The surface we are looking at runs across a helix, along the edge of a beta strand and onto the neighboring loops of an acyl-CoA thioesterase from Myxococcota, possibly a single domain of the full protein. Covering it is a 67-residue minibinder. Every structure and outcome here comes from computer prediction, and none has been measured at the bench.

Here is the target: MSQPYRFDLQRLRQLEIAPGAFRVKRAVRFHDIDAAGIVYFARVLDYAHDTYCQYLESVGHGLPQVLSDGEWAAPIGHVEVDYFAPLLFGDELELVIARAHLDGSRLTLAHLVRCKDKVRCVVQTTHVFVGRADFRPIAIPPSLLEALQQLPRG

And here is the starting binder: MNYFSFEEVVKMVKQIEERLKENGLSEDDLFRKVQHDGKATLYFPNGSRVEIEQKDDPNRFVISFFR

Here is the predicted structure of the unmutated complex.
Amino acid sequence: MSQPYRFDLQRLRQLEIAPGAFRVKRAVRFHDIDAAGIVYFARVLDYAHDTYCQYLESVGHGLPQVLSDGEWAAPIGHVEVDYFAPLLFGDELELVIARAHLDGSRLTLAHLVRCKDKVRCVVQTTHVFVGRADFRPIAIPPSLLEALQQLPRG
Amino acid sequence: MNYFSFEEVVKMVKQIEERLKENGLSEDDLFRKVQHDGKATLYFPNGSRVEIEQKDDPNRFVISFFR
């Protein structure tokens, strides 16, 4: 299995957010923090997952539809999380799907977690599209591919 | 097959969180161990594992999920 695609972290941290990026605002909740008021590590993955689900819904491929009558799945083959600064209770976050890399059956997304115009962490996920029956790699479905191609690339 | 759903990835990290709490450890304790050792590996009953690695930047950590 080839290595997952990896975006340049320094460029992602300094990135001016393109108009085609998918953005969701989110407040840090009390359930998300430890006793010192710092967001638990796992909650960052929750944030990215919620944003990914909202993106799919926005382009007509929401999870309820995919799970009920879809012929494909897009499980994760790789995840990287890069922290630069803590997230605190009361922070107002912007979750951004800032970049997509498309390669056959593989989709790598760069998620930015931003607060006060600074990138606090980056989540990179590599999804592999597979057929549900045999879990073998397939081409990204054409209608979803068309939507993904509108995300910033590179 | 070495794939996870996104939900499985989130669940595994939450289980790490629970294991730390059960042993009286914080996430900071885990990251300090990774900083000291360069890497930590956490195994799950189903044979899956999570690897946490410190990269070149002292504050950068990369988490990888394996079956």

The binder's first helix lies along the target's helix, around Phe41 to His49. Its second helix reaches target Tyr40 and Phe41, and its third strand runs beside target Val79 to Asp82. Edits always name binder residues, and each trial is compared with the parent sequence, meaning the best design so far.

We begin with Val9Gly + Lys14Gly + Arg60Tyr. Val9 rests against target Ile76, Lys14 forms a salt bridge with target Asp46, and Arg60 pairs with target Glu80 and Asp82. With these edits, the modelled complex seems more loosely bound, and the binder has no reliable placement. Glycines probably weaken the helix while the salt bridges are also being removed, but we cannot divide the blame.

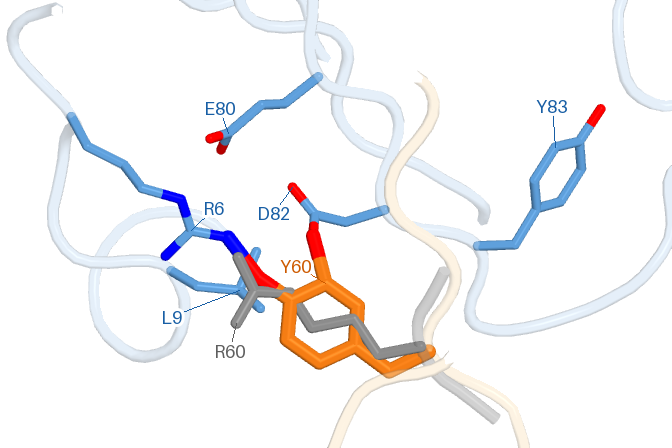
Arg60Tyr is shown near target Leu9, Glu80 and Asp82, with the old side chain gray, the new one orange and target residues blue, as in every close-up. Only one of the repeated predictions is pictured each time, with dashes for its possible hydrogen bonds; a bond that most other predictions lack is treated as absent in the text.

Next is Glu27Ile, in the second helix. Glu27 touches target Tyr40 and Phe41 and hydrogen bonds to the Phe41 backbone. For this edit, the model expects binding to rise sharply, and the variant becomes the parent sequence. Ile27 keeps the Phe41 contact, and binder Glu17 now hydrogen bonds to that backbone, although the salt bridges to target Arg43 and Asp46 disappear. The likely benefit is shedding a negative charge that is costly to bury against this loop.

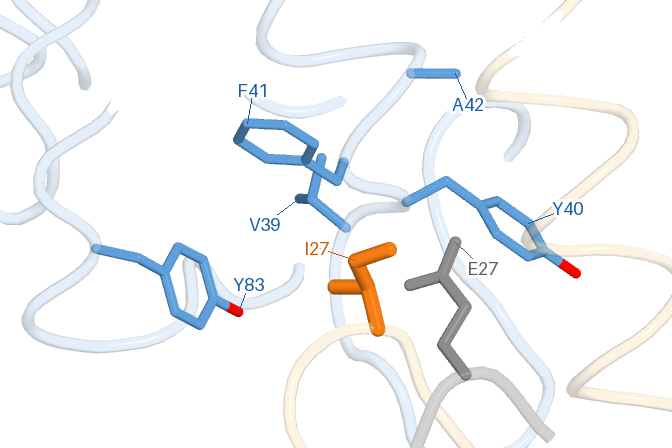
Glu27Ile is shown with target Val39, Tyr40, Phe41 and Ala42.

Now consider Glu7Trp, in the first helix, where Glu7 only grazes target His49. The predicted binding call is a loss. The tryptophan does lie against His49, but binder Lys21 loses its hydrogen bond to target Tyr40, and binder Asp56 its salt bridge to target Arg6. Perhaps fitting in the bulky ring disturbs contacts farther away.

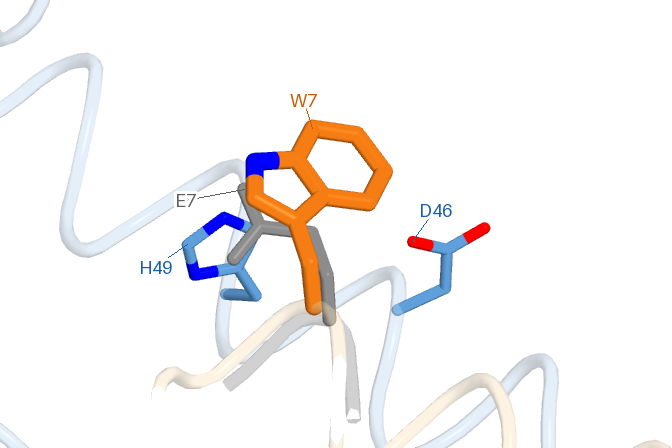
Glu7Trp is shown with target Asp46 and His49.

Our next trial is Phe31Leu + Arg60Lys + Phe61Tyr. Phe31 sits against target Phe41 and Tyr83, Arg60 forms a salt bridge with target Glu80, and Phe61 makes a backbone hydrogen bond with target Val81. Predicted engagement of the target wanes greatly, and no trustworthy arrangement emerges. Each swap looks conservative, yet together they may upset the aromatic packing beside the paired strands.

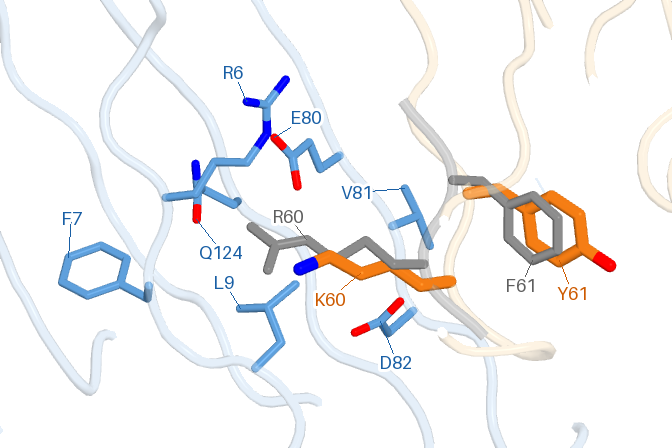
Arg60Lys and Phe61Tyr are shown with target Arg6, Glu80, Val81 and Asp82.

We turn to Glu17Val + Asn59Ile. Glu17, in the first helix, touches target Tyr40 and Phe41 and hydrogen bonds to the backbone of Phe41 and Ala42. Asn59, in a loop, leans on target Phe84. With this pair, the complex seems far more loosely bound in the prediction, which cannot place the binder with confidence. Valine cannot make those side-chain hydrogen bonds, and isoleucine may suit the loop poorly, so either could be responsible.

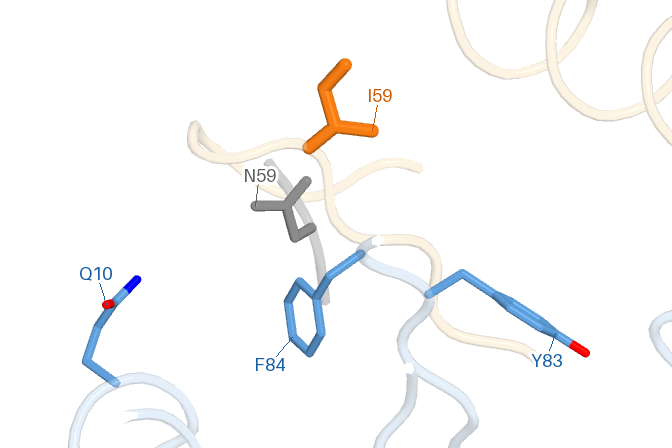
Asn59Ile is shown with target Gln10, Tyr83 and Phe84.

Then comes Tyr3Ser + Lys21Met. Tyr3, near the binder's amino terminus, nestles among target Pro75, Val128, Val130 and Phe135, while Lys21 hydrogen bonds to target Tyr40. The model expects binding to fall steeply. Ser3 reaches only Pro75, and Met21 just brushes Tyr40. Vacating a hydrophobic patch is a plausible cause, though the lost hydrogen bond may contribute.

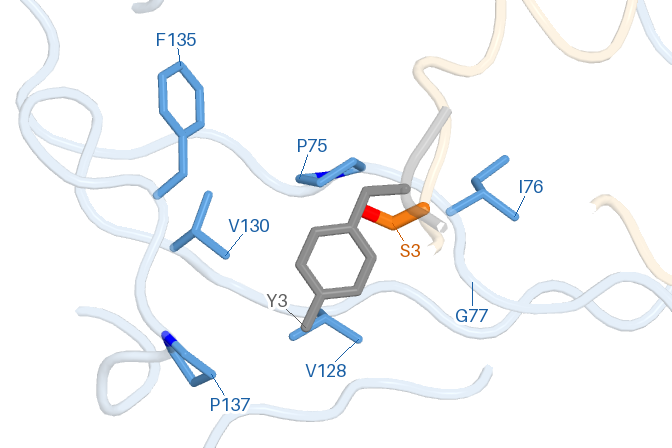
Tyr3Ser is shown with target Pro75, Val128, Val130 and Phe135.

Now we try Phe6Gln + Phe65Met. Phe6, in the first helix, contacts target Leu45, His49, Ile76 and Thr125, and Phe65, on the third strand, contacts target Val79. The computed call is a large loss, with no dependable binding geometry. Trading both rigid rings for flexible chains may leave the center of the interface poorly defined, but neither edit is tested alone.

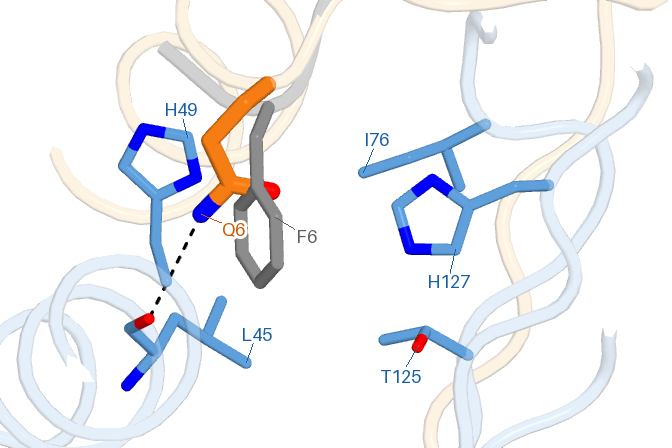
Phe6Gln is shown with target Leu45, His49, Ile76 and Thr125.

Next we have Val13Gly + Glu17Gly + Ile63Met. Val13 fits against target Phe41, Ala42 and Leu45, Glu17 hydrogen bonds to the backbone there, and Ile63 pairs its backbone with target Val79. Modelled engagement by this variant wanes. Gly13 only skims the target and Gly17 makes no lasting contact, while Met63 touches target Phe41 and pairs with Val81 instead. Stripping side chains from the helix probably costs more than the methionine can return.

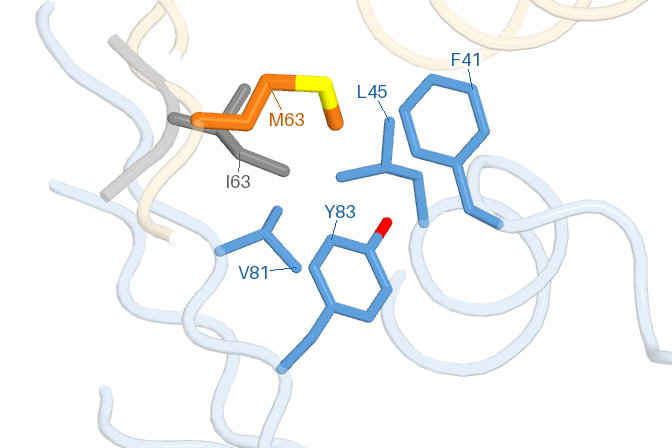
Ile63Met is shown with target Phe41, Leu45, Val81 and Tyr83, with the old binder laid onto the new pose.

Consider Phe6His + Ile27Gln + Asp57Glu. Phe6 lies among target Leu45, His49, Ile76 and Thr125, Ile27 touches target Phe41, and Asp57, in a loop, hardly reaches target Gln10. With these edits, the predicted complex seems more tightly bound, and all three carry forward. The binder shifts position. His6 keeps the His49 contact, and the longer Glu57 forms a salt bridge with target Arg13. Gln27 touches target Tyr40 and hydrogen bonds to Asp34 and to the backbone of Ile38, Val39 and Phe41. A neutral amide can both donate and accept hydrogen bonds, which plausibly suits this loop, though the credit belongs to the set.

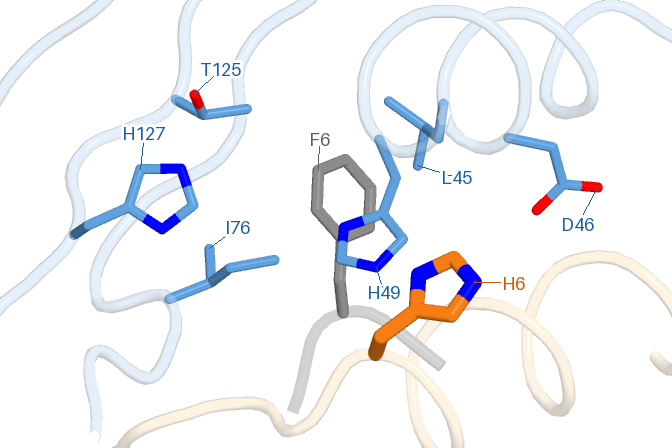
Phe6His is shown with target Leu45, Asp46, His49 and Ile76.

From that parent sequence we make Ile16Val + Gln27Val. Ile16, in the first helix, touches target Phe41, and Gln27 holds the hydrogen bonds we just saw. For this pair, the model expects binding to drop a long way. Neither valine keeps a consistent contact, and binder Glu17 loses the salt bridge to target Arg43 that it had regained. Valine at 27 is probably too short for the loop, and it has no polar group to offer.

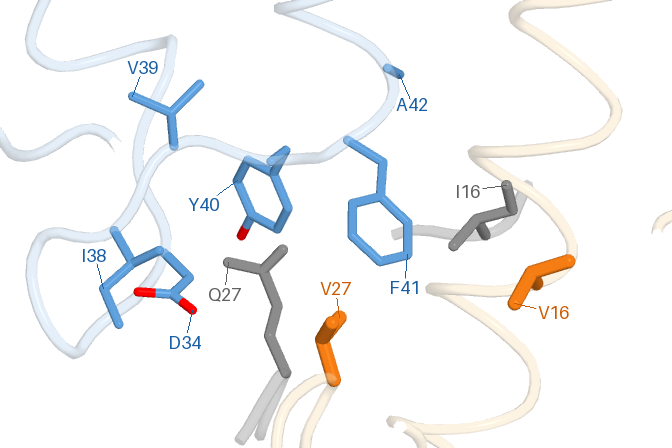
Gln27Val and Ile16Val are shown with target Asp34, Ile38, Val39, Tyr40 and Phe41.

Now take Ile16Val alone, again changing the isoleucine that touches target Phe41. The predicted call is a gain, and this becomes the parent sequence. Val16 contacts target Phe41 and Ala42, and binder Val50 and Phe65 also reach Phe41. A slightly smaller side chain may let the binder close around that ring. The comparison also points to Gln27Val as the damaging edit in the previous trial.

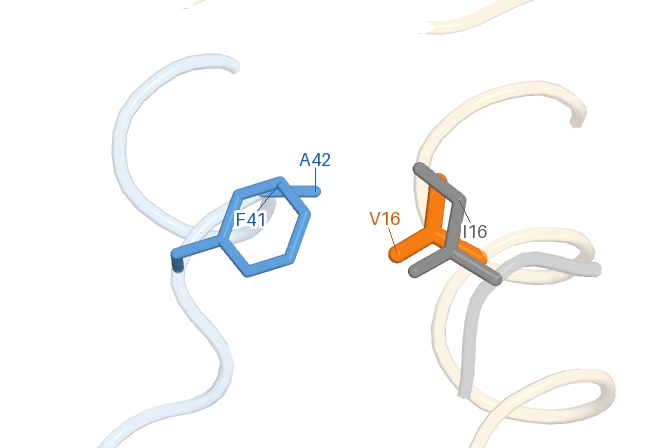
Ile16Val is shown with target Phe41 and Ala42.

We move to Gln27Trp + Val62Thr. Gln27 is hydrogen bonded into the target's loop, and Val62, on the third strand, lies against target Glu80 and Asp82. Computed engagement falls off dramatically. The binder shifts, and Trp27 touches only target Phe41, while Thr62 hydrogen bonds to Glu80. The likeliest explanation is that the large ring cannot stand in for the glutamine's polar network.

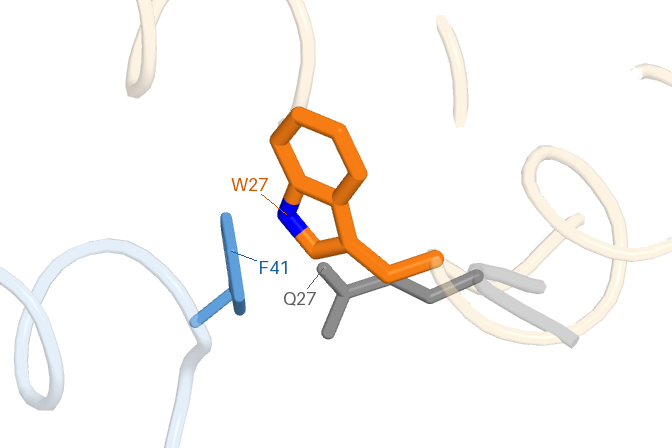
Gln27Trp is shown with target Phe41, with the old binder laid onto the new pose.

Next is Phe4Met + Arg60His. Phe4, in the opening loop, touches target Ile76 and shares a backbone hydrogen bond with it. Arg60 now contacts target Gln10 and Phe84 and forms a salt bridge with Asp82. With this pair, the modelled complex seems more tightly bound, and we keep both edits. Met4 preserves the Ile76 contacts, His60 hydrogen bonds to Asp82 and lies against Phe84, and binder Leu20 gains contact with target Phe41. The compact ring may fit this strand edge better, although the methionine could equally be helping.

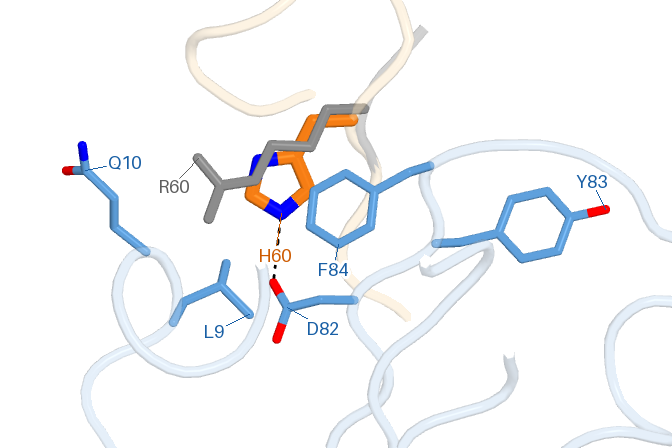
Arg60His is shown with target Gln10, Asp82, Tyr83 and Phe84.

Now we look at Val62Arg, where the valine rests on target Glu80. The model expects binding to hold about level, so the parent sequence stays. Arg62 makes salt bridges with target Glu80 and Asp82, but also comes close to the positive target Arg6. Attraction and repulsion may cancel, and salt bridges exposed to water often add little.

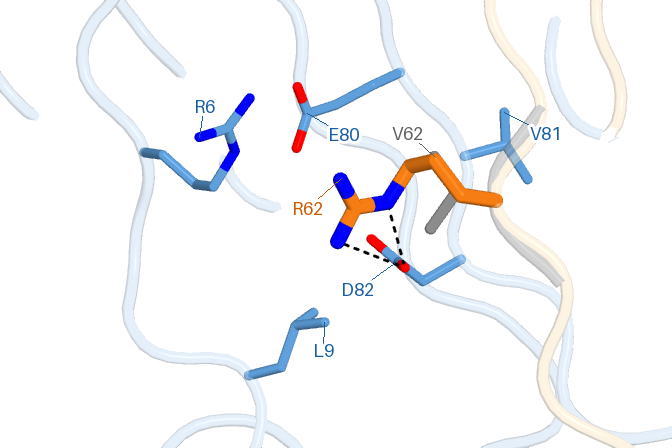
Val62Arg is shown with target Arg6, Glu80 and Asp82.

Then we have Val16Ile + Glu57Asp + His60Arg, each restoring a starting residue. Val16 touches target Phe41 and Ala42, Glu57 pairs with target Arg13, and His60 hydrogen bonds to target Asp82. The predicted call is a large loss. Arg60 recovers its Asp82 salt bridge, but Asp57 has no stable partner. Ile16 keeps the valine's contacts, while binder Leu20 and Val50 lose target Phe41. A shorter reach at 57 and looser packing around Phe41 may both matter.

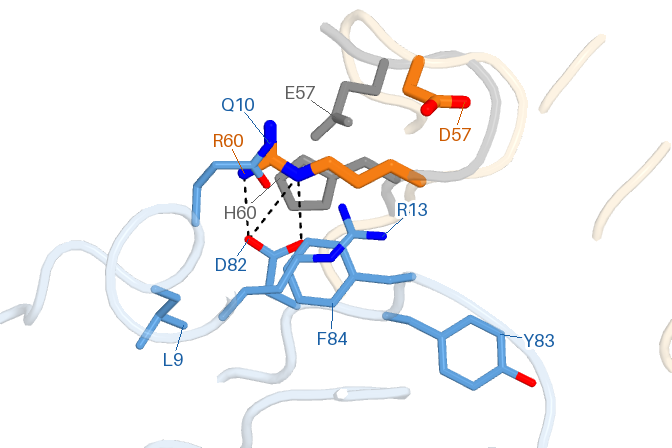
His60Arg and Glu57Asp are shown with target Gln10, Arg13, Asp82 and Phe84.

We also try Val62Thr alone, replacing the valine beside target Glu80. Predicted engagement persists essentially unchanged, and the edit is not kept. Thr62 hydrogen bonds to target Asp82, probably gaining little over bonding to water. This tolerance suggests that tryptophan caused the earlier loss with Gln27Trp + Val62Thr, although the parent sequence differed then.

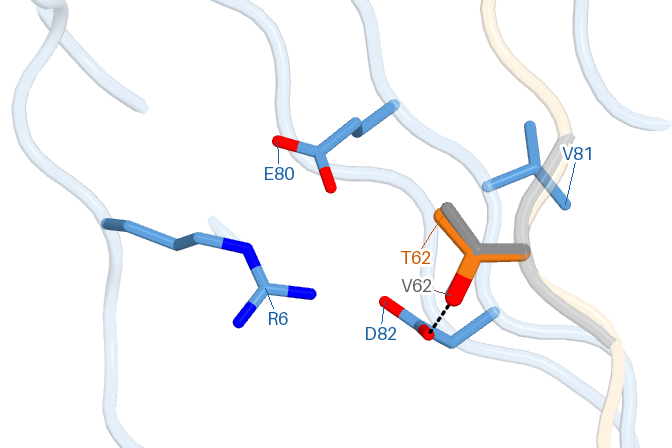
Val62Thr is shown with target Arg6, Glu80, Val81 and Asp82.

The best design overall therefore carries Phe4Met + Phe6His + Ile16Val + Glu27Gln + Asp57Glu + Arg60His. It is predicted to bind far better than the start, and its interface is modelled with confidence.

Here is its sequence: MNYMSHEEVVKMVKQVEERLKENGLSQDDLFRKVQHDGKATLYFPNGSRVEIEQKDEPNHFVISFFR

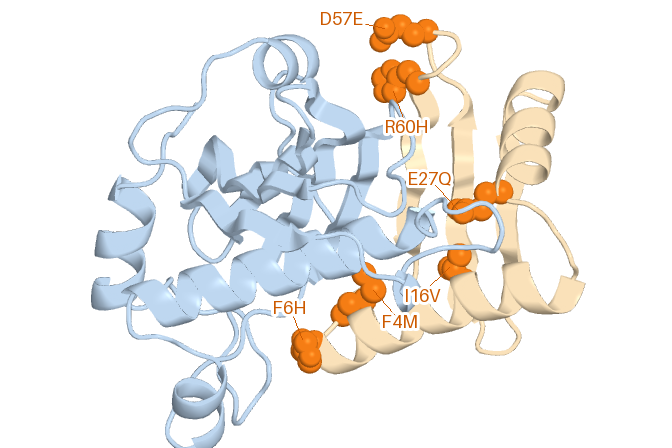
The whole final complex is shown with the target pale blue, the binder pale orange and the side chains that differ from the start as orange spheres.

So what does this target want from a binder? The predictions favor a close hydrophobic fit around target Phe41, supplied by binder Val16, Leu20, Phe31, Val50, Ile52, Ile63 and Phe65, with valine preferred over isoleucine at 16. They favor glutamine at binder position 27, bonding to target Asp34 and the nearby loop backbone. Binder Phe61 and Ile63 pair their backbones with target Tyr83 and Val81, while binder position 62 accepts valine, threonine or arginine.

On evidence from combined edits, the predictions also favor an aromatic residue at binder position 3 for the patch around target Pro75, a ring at 6 against target His49, and histidine at 60 beside target Asp82. Glutamates at binder positions 17 and 57 reach target Arg43 and Arg13. The predictions argue against glycines in the first helix, tryptophan at 7, and glutamate, valine or tryptophan at 27, and they give no reward for extra salt bridges at 62.